# Substitutions in an antibody Fv against a 4Fe-4S ferredoxin-type protein

The binder covered a surface of loops and short helices on a 4Fe-4S ferredoxin-type domain-containing protein from Bacillota. This surface comprised a basic loop, a hydrophobic patch of leucine, proline and phenylalanine, and alanine-rich helical segments bearing a glutamate. All structures and effects on binding were computed rather than measured.

Target sequence: MKLKIDLSQQCVGCRQCEATCSVVHSGAFSPWLSRVHIARNESTLECTPIICRHCKKALCAAACPVGAIQMSDAGALVVDPAVCIGCKACVEACPFHAMHFNEDDDCAFKCDLCGGKPQCALVCPAHVLVCEE

Starting Fv: VH: DVQLQESGPSLVKPSQTLSLTCSVTGDYDEEDDWSWIRKFPGNRLEYMGYVYEGEVIRYNPSLKSRISITRDTSKNQYYLDLNSVTTEDTATYYCANFQGDYWGQGTLVTVSA VL: DIVLTQSPATLSVTPGNSVSLSCRASQSVYRLLHWYQQKSHESPRLLIKYASTLESGIPSRFSGSGSGTDFTLSINSVETEDFGMYFCQQYSVQGSTFGGGTKLEIK

A model of the two together, with the target as the first chain:
């Protein structure tokens, strides 16, 4: 299972993926708690989703000194908040900028594929975010 | 098992482009992650560039204006092009996966008139 | 540019003794540091990945420690097959670099 960006489609910047992701994971409509973010180029107005790739040789997991980032049954790398010590090493290590940090909880967080059914792909009206087997 | 092998010319003239191919055989599942490294006379290793997850490309800044790293997924081949070579580019060239657990045997390239 | 400084440049040891090789980074690389062995006329061989994880097939007399900027490769009870060059390598979002190497030779 893999969450991808369909490069043949154009993101319209609606940010429904951000809203859905934050509600599903935090119970609130909080864009800064979304695990997907839309980057907008202010010069061209092009929009690009920023998503985790769930890398095979993940630098975020490798950088973690306490082993807080482990593979789930759904094939997603997930942060265990009970183990995380708030050091931000994983945030600095991700070349996709898809590792996030919650300052209120002193904990990193990232996409977990919603346990195997990515909700951001289901709500994307332009089908830019797609889920592949 | 998995084998990586570099191929290309062993002699290149100054100002020309050095072009190398890395061929992969065996049951290899890291096709999106590769790198090129070279070893100079005197046992100094230099990382030339890598591709991570098929998307992130990082070149050594000293080579950035001259280097290109590409692939042909249909042939399981990875390519290195180094433009405008000089005698200081004489080295043994290696391909490797990003993790560094698979290396080719290396190919010596001499740059001389 | 992250510079890796390896010391000593050459280390002479009698087989059976233990040694430690140093790699120091100019800025934090967290745990993203590898150790390689390279013998004459061979390709580099990965020994330790991510500062401290022993690669499969590498003898347990090799170990790695450290994080941030200071890293150590230790060889407990050096054997004759261990002589050669040792390199550290880091990789970060900025790119990758190698250290200058330590030559381990017989005393």
């Amino acid at each position: 299972m893999k969450l991808k960006i369909d490069l043949s489609q154009q993101c319209v910047g609606c940010r429904q993926c951000e809203a859905t992701c934050s509600v599903v994971h935090s119970g609130a409509f909080s864009p800064w708690l979304s695990r997907v973010h839309i980057a907008r180029n202010e010069s061209t107005l092009e929009c690009t989703p920023i998503i985790c790739r769930h890398c095979k040789k993940a630098l975020c997991a490798a950088a973690c000194p306490v082993g807080a980032i482990q593979m789930s049954d759904a094939g997603a790398l997930v942060v265990d908040p009970a183990v995380c010590i708030g050091c931000k090493a994983c945030v600095e290590a991700c070349p996709f900028h898809a590792m996030h940090f919650n300052e209120d909880d002193d904990c990193a967080f990232k996409c977990d594929l919603c346990g195997g059914k990515p909700q951001c792909a289901l709500v994307c009206p332009a089908h830019v975010l797609v889920c592949e087997e | 098992d998995v084998q990586l092998q570099e191929s290309g010319p062993s002699l290149v003239k100054p100002s020309q482009t050095l072009s190398l191919t890395c061929s992969v055989t065996g049951d290899y599942d890291e096709e999106d992650d590769w790198s090129w490294i070279r070893k100079f006379p005197g046992n100094r290793l230099e990382y030339m560039g890598y591709v991570y997850e098929g998307e992130v490309i990082r070149y050594n800044p000293s080579l950035k204006s001259r280097i290109s790293i590409t692939r042909d997924t249909s042939k399981n081949q990875y390519y290195l092009d180094l433009n405008s070579v000089t005698t200081e580019d004489t080295a043994t060239y290696y391909c490797a996966n990003f993790q560094g657990d698979y290396w080719g045997q290396g190919t010596l390239v001499t740059v001389s008139a | 540019d992250i510079v890796l400084t390896q010391s000593p440049a050459t280390l002479s040891v009698t087989p059976g003794n233990s040694v430690s090789l140093s790699c120091r980074a100019s800025q934090s690389v967290y745990r993203l540091l590898h150790w390689y062995q390279q013998k004459s006329h061979e390709s580099p061989r990965l020994l330790i990945k991510y500062a401290s994880t022993l690669e499969s097939g590498i003898p347990s007399r090799f170990s790695g420690s450290g994080s941030g900027t200071d890293f150590t490769l230790s060889i407990n009870s050096v054997e004759t097959e261990d002589f050669g060059m040792y390199f550290c390598q880091q990789y970060s979002v900025q790119g990758s670099t190698f250290g200058g190497g330590t030559k381990l030779e017989i005393k």

Numbering runs sequentially along each chain and follows no antibody scheme. Binder residues are marked VH or VL, and unmarked residues belong to the target.

## 1. VH p.Glu30Asp and VL p.Tyr30Thr

Once VH p.Glu30Asp and VL p.Tyr30Thr were introduced, predicted binding became far weaker than in the starting design. VH Glu30 had formed a salt bridge with Lys57, and VL Tyr30 had rested against Ala89 and Glu92. Both replacements were smaller, but the variant could not be placed reliably, so the cause remained unresolved.

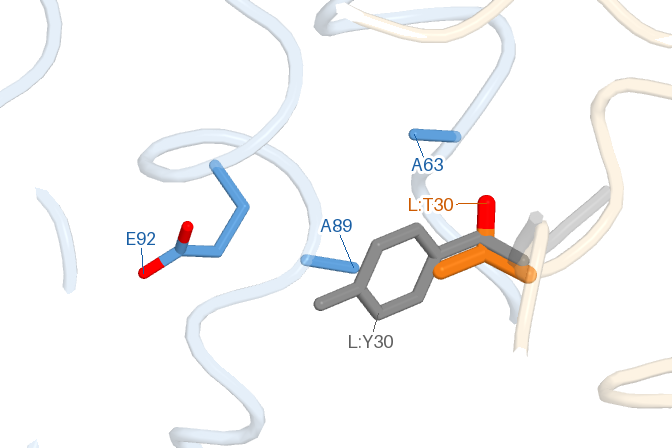
VL p.Tyr30Thr overlaid on the earlier pose, with the old side chain gray, the new one orange, and target Ala63, Ala89 and Glu92 blue. In every panel, a dashed line is a polar contact in that particular model; the description keeps to bonds found in a majority of the models.

## 2. VH p.Glu53Ser and VL p.Tyr30Arg

The variant with VH p.Glu53Ser and VL p.Tyr30Arg was predicted to lose much of its affinity. VH Glu53 had contacted Cys55 and Phe96 and hydrogen-bonded to the Lys56 backbone. No dependable pose emerged to separate the two effects, and the starting design was retained.

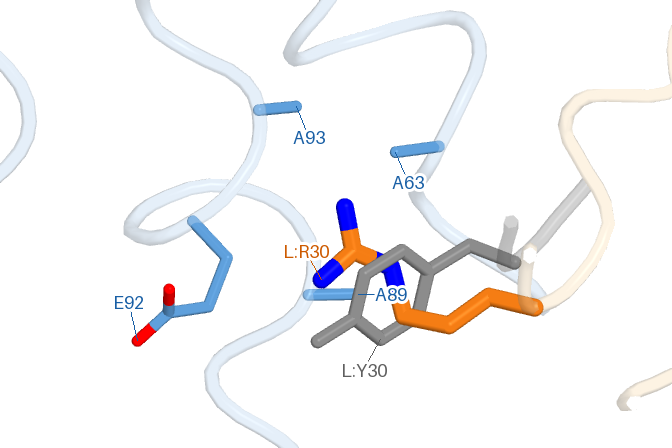
VL p.Tyr30Arg overlaid on the earlier pose, with target Ala63, Ala89, Glu92 and Ala93.

## 3. VL p.Ser92Thr

With VL p.Ser92Thr, the Fv was expected to bind more readily. The serine had made no stable contact, and the threonine only grazed Glu92. Elsewhere, VL Arg31 gained a hydrogen bond to the Ala63 backbone and VH Gln99 reached Leu59, although some other packing was lost. The branched threonine may have acted indirectly by shaping CDR-L3, and it was carried forward.

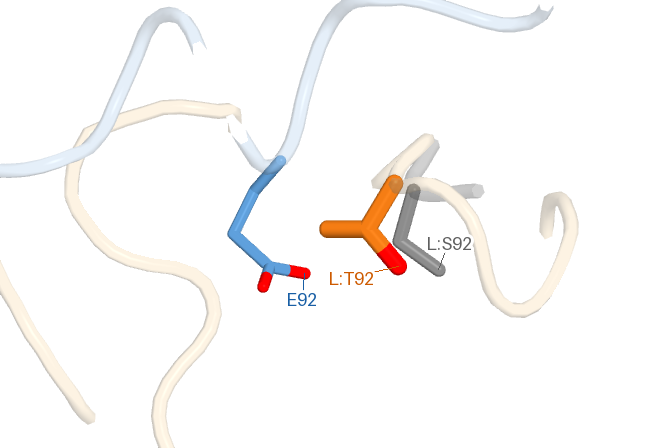
VL p.Ser92Thr beside target Glu92, with the earlier binder overlaid on the new pose.

## 4. VL p.Val93Asn

Once VL p.Val93Asn was added, the Fv became a tighter binder in the prediction. Asparagine preserved valine's main-chain hydrogen bond with Glu92 and its packing against Glu92 and His97. It also hydrogen-bonded to the Val91 backbone, which a valine side chain cannot do. That bond plausibly explained the gain, and the substitution was kept.

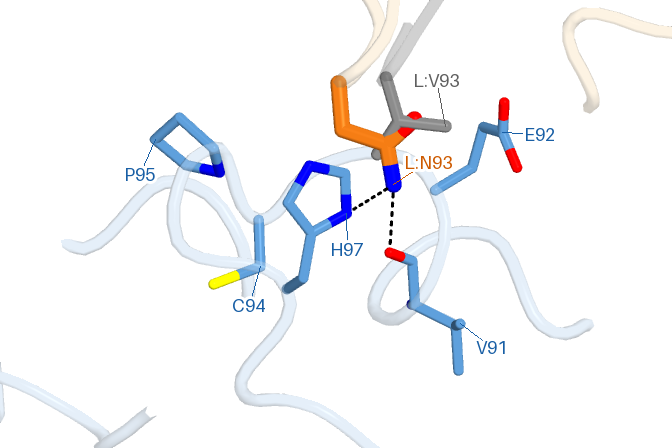
VL p.Val93Asn with target Val91, Glu92 and His97.

## 5. VL p.Tyr50Asn and VL p.Asn93Tyr

The variant combining VL p.Tyr50Asn and VL p.Asn93Tyr showed a large loss of predicted affinity and was discarded. VL Tyr50 had covered Ala62 and Ala63, whereas asparagine scarcely reached Ala62. VL Tyr93 lay against Ala93, Cys94 and Pro95 but lacked the hydrogen bonds to Val91 and Glu92. Either change could have contributed.

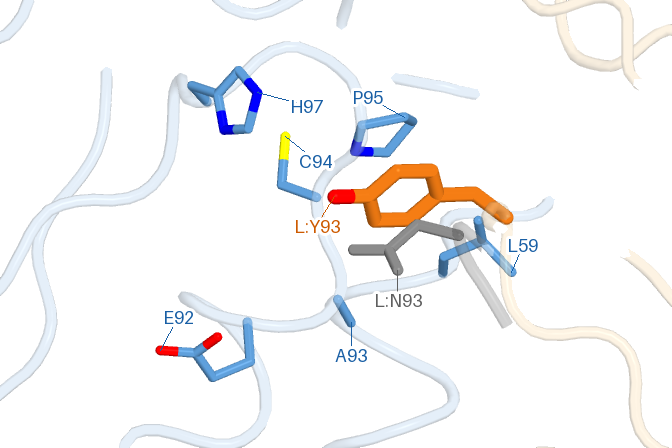
VL p.Asn93Tyr with target Glu92, Ala93, Cys94 and Pro95, the earlier binder overlaid on the new pose.

## 6. VL p.Arg31Lys

Carrying VL p.Arg31Lys, the Fv was predicted to bind less readily. Arginine had hydrogen-bonded to the Ala63 backbone and contacted Ala63, Pro65 and Ala89, while lysine held no lasting contact. Since both are positive, the reach and flat guanidinium group of arginine probably mattered more than charge. Arginine was retained.

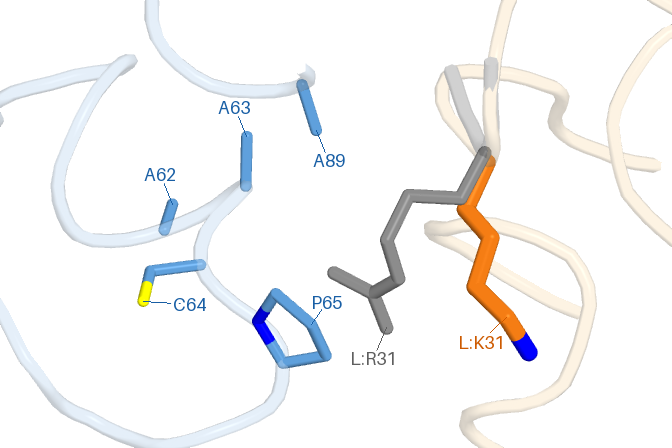
VL p.Arg31Lys with target Ala63, Pro65 and Ala89.

## 7. VH p.Asp32Ile and VL p.Thr92Arg

After VH p.Asp32Ile and VL p.Thr92Arg were introduced, modelled binding became far weaker. VL Arg92 gained a salt bridge with Glu92, but VH Ile32 lost the aspartate's bridge to Lys57, and the one from VH Asp29 also disappeared. Poorer pairing with the basic loop may have outweighed the new bridge, although neither substitution was tested alone. Both were dropped.

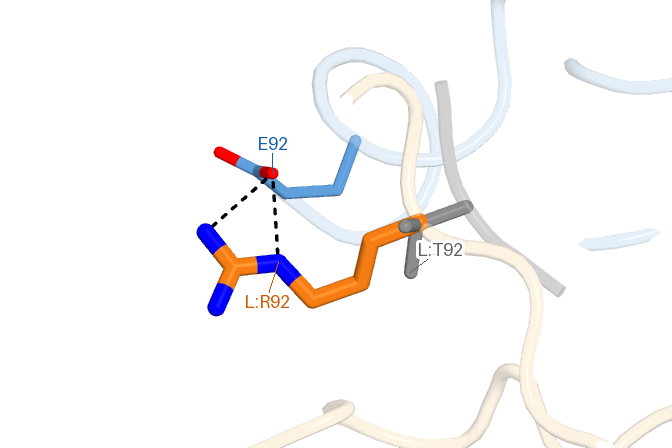
VL p.Thr92Arg beside target Glu92.

## 8. VH p.Asp29Trp

The VH p.Asp29Trp variant was predicted to keep roughly the affinity of the best design so far, and was not adopted. Tryptophan gave up a salt bridge with Lys57 and found no stable partner. The bridge appeared dispensable, perhaps because VH Asp32 also paired with that lysine.

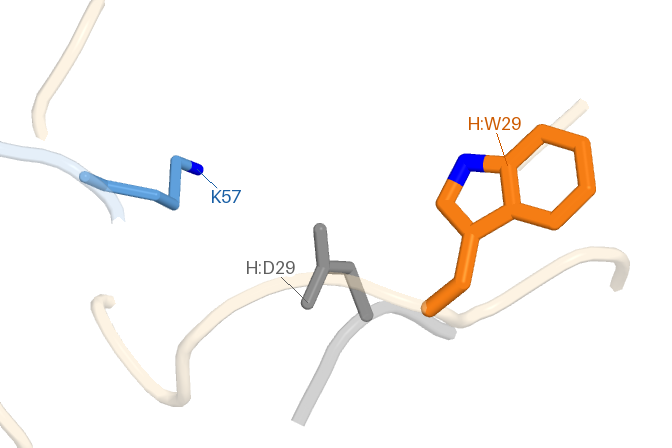
VH p.Asp29Trp with target Lys57.

## 9. VL p.Leu32Arg

With VL p.Leu32Arg, the Fv was expected to bind far less readily. Leucine had fitted against Ala63, Glu92 and Ala93, and the variant yielded no reliable pose. A long, charged side chain was probably hard to accommodate against these alanines, even with a glutamate nearby. Leucine stayed.

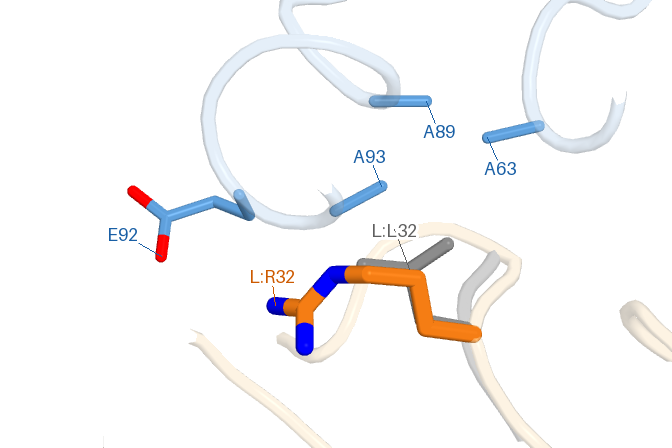
VL p.Leu32Arg with target Ala63, Ala89, Glu92 and Ala93.

## 10. VH p.Tyr52Ala

Once VH p.Tyr52Ala was introduced, the Fv became a much weaker binder in the model. Tyrosine had spanned Cys55, Leu59, Pro95 and Phe96 and hydrogen-bonded to the Lys57 backbone. Of these contacts, alanine kept only Phe96. Uncovering the hydrophobic patch was the likely cost, and tyrosine was retained.

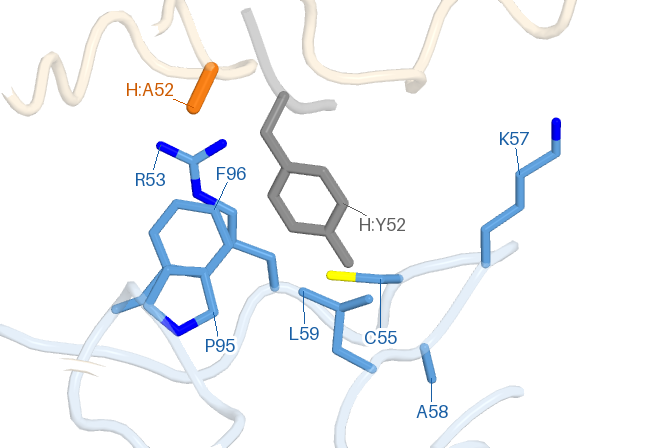
VH p.Tyr52Ala with target Cys55, Lys57, Leu59, Pro95 and Phe96.

## 11. VH p.Asp33Phe and VL p.Ser96Val

The variant with VH p.Asp33Phe and VL p.Ser96Val gained predicted affinity. VH Asp33 had made no stable contact, whereas phenylalanine settled against Cys55, Leu59, Pro95 and Phe96. Neighbouring VH Asp32 gained a hydrogen bond to the Lys56 backbone. VL position 96 had no persistent target contact before or after. The contacts pointed to the new ring, but the pairing left its share uncertain. Both substitutions were carried forward.

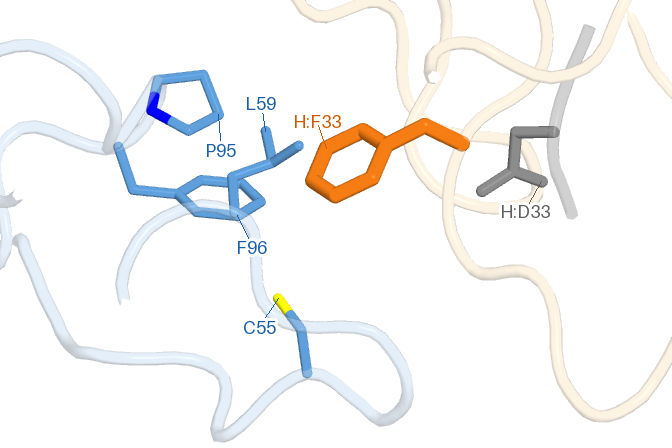
VH p.Asp33Phe with target Cys55, Leu59, Pro95 and Phe96.

## 12. VH p.Phe33His

Bearing VH p.Phe33His, the Fv was predicted to bind less readily. Histidine only brushed the residues that phenylalanine had covered. With VL Val96 unchanged, this supported a contribution from phenylalanine itself, whose larger, less polar ring presumably suited the hydrophobic patch. Phenylalanine was kept.

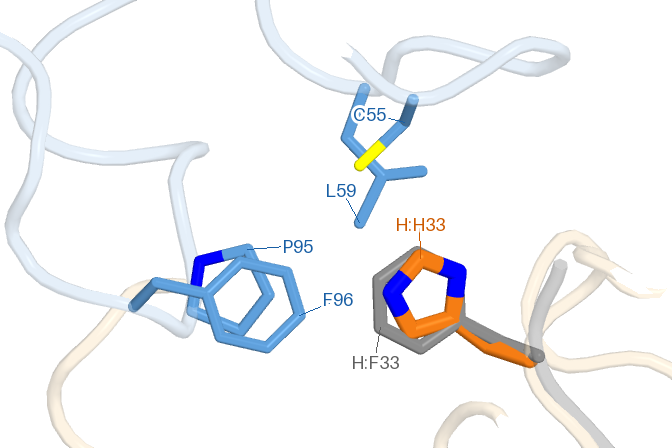
VH p.Phe33His with target Cys55, Leu59, Pro95 and Phe96.

## 13. VL p.Tyr30Lys

Once VL p.Tyr30Lys was introduced, predicted binding was neither appreciably tighter nor weaker. Lysine preserved contact with Lys88 and Glu92, lost Ala89, and formed a salt bridge with Glu92. The charge pair may have offset the lost aromatic packing. The best design so far was unchanged.

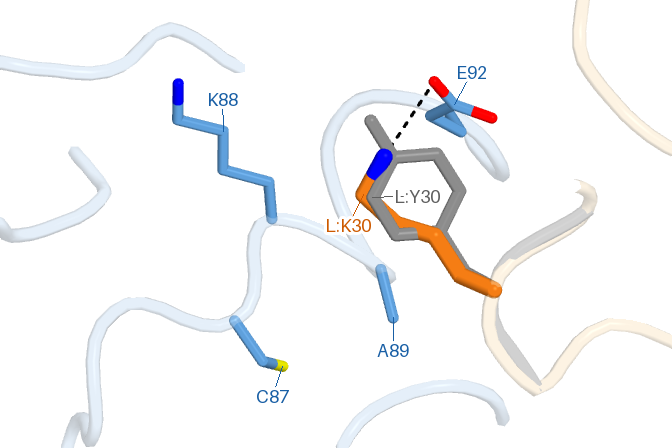
VL p.Tyr30Lys with target Lys88, Ala89 and Glu92.

## 14. VH p.Asp32Ser

The VH p.Asp32Ser variant kept about the same computed affinity and was not adopted. Aspartate had contacted Cys55 and Lys56 and hydrogen-bonded to the backbones of Lys56 and Lys57, while serine only skimmed Lys56. VH Tyr52 regained contact with Cys55, but the contacts did not clearly explain the tolerance.

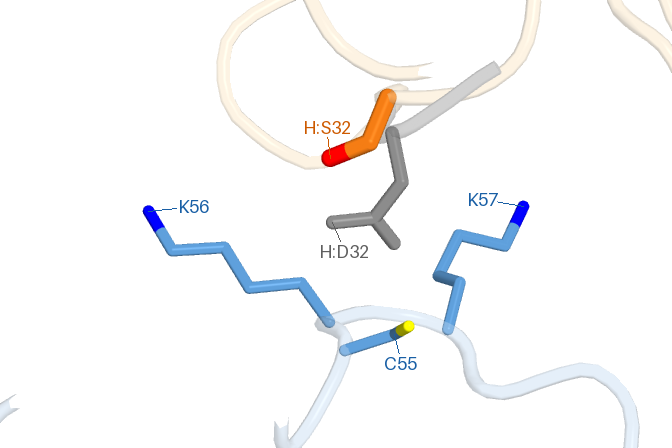
VH p.Asp32Ser with target Cys55, Lys56 and Lys57.

## 15. VL p.Tyr30Phe and VL p.Leu32Tyr

With VL p.Tyr30Phe and VL p.Leu32Tyr, the Fv was expected to bind far less readily. The pose shifted and both positions left Glu92. VL Phe30 moved to Pro65, Val66 and Gly67, and VL Tyr32 hydrogen-bonded to the backbones of Ala61 and Ile69. Together with trial 9, this suggested limited room at VL position 32, although the two effects were not separated. Neither substitution was kept.

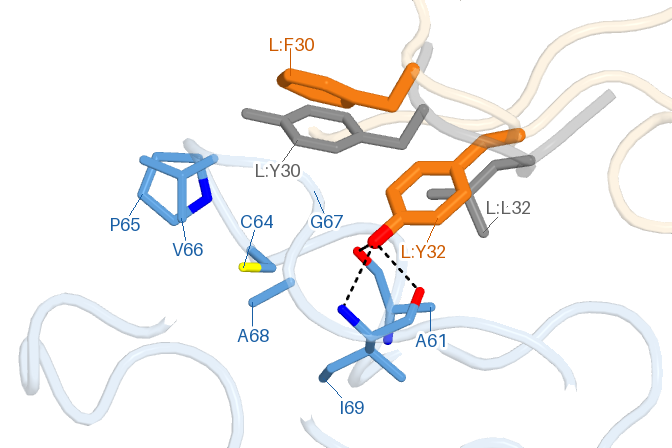
VL p.Leu32Tyr and VL p.Tyr30Phe with target Ala61, Pro65, Val66, Gly67 and Ile69, the earlier binder overlaid on the new pose.

## 16. VL p.Tyr50Ser

After VL p.Tyr50Ser was introduced, modelled binding remained about as tight, and the substitution was not adopted. Serine traded the ring's packing against Ala62 and Ala63 for marginal contact with Ala62, much as asparagine had in trial 5. That earlier loss therefore more likely arose from VL p.Asn93Tyr, although the backgrounds differed.

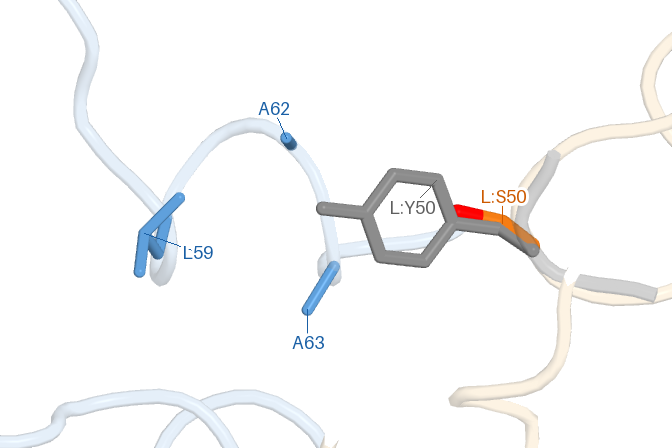
VL p.Tyr50Ser with target Leu59, Ala62 and Ala63.

## Final design

The best design overall carried VH p.Asp33Phe together with VL p.Ser92Thr, p.Val93Asn and p.Ser96Val. Its predicted binding was far better than that of the starting design, and its interface was modelled with confidence.

Final Fv: VH: DVQLQESGPSLVKPSQTLSLTCSVTGDYDEEDFWSWIRKFPGNRLEYMGYVYEGEVIRYNPSLKSRISITRDTSKNQYYLDLNSVTTEDTATYYCANFQGDYWGQGTLVTVSA VL: DIVLTQSPATLSVTPGNSVSLSCRASQSVYRLLHWYQQKSHESPRLLIKYASTLESGIPSRFSGSGSGTDFTLSINSVETEDFGMYFCQQYTNQGVTFGGGTKLEIK

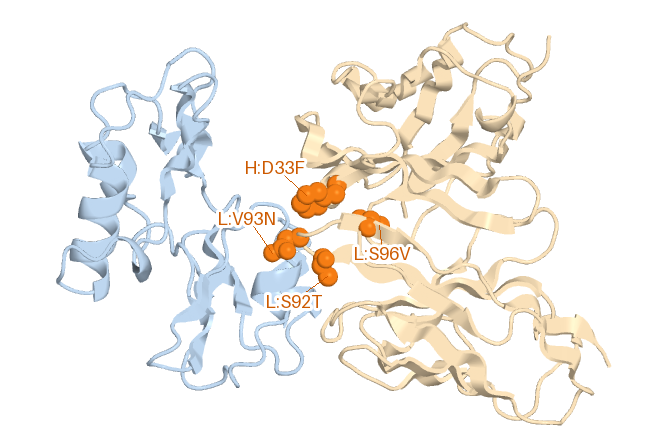
The final complex, with the target pale blue, the binder pale orange and the substituted side chains as orange spheres.

## What the predictions favored

The predictions favored aromatic rings at VH positions 33 and 52, over the patch formed by Cys55, Leu59, Pro95 and Phe96. On the helical segments they favored leucine at VL position 32, along with side chains able to hydrogen-bond to the target backbone: VL Arg31 to Ala63 and VL Asn93 to Val91. Threonine was preferred to serine at VL position 92 despite little direct contact.

Acidic VH residues faced the basic loop, but VH Asp29 and VH Asp32 each tolerated an individual replacement, as did VL Tyr30 and VL Tyr50. New salt bridges to Glu92 came with no net predicted gain. The changes to avoid were smaller or more polar side chains over the hydrophobic patch, bulky or charged ones at VL position 32, and those that removed the hydrogen bonds from VL Arg31 or VL Asn93 to the target backbone.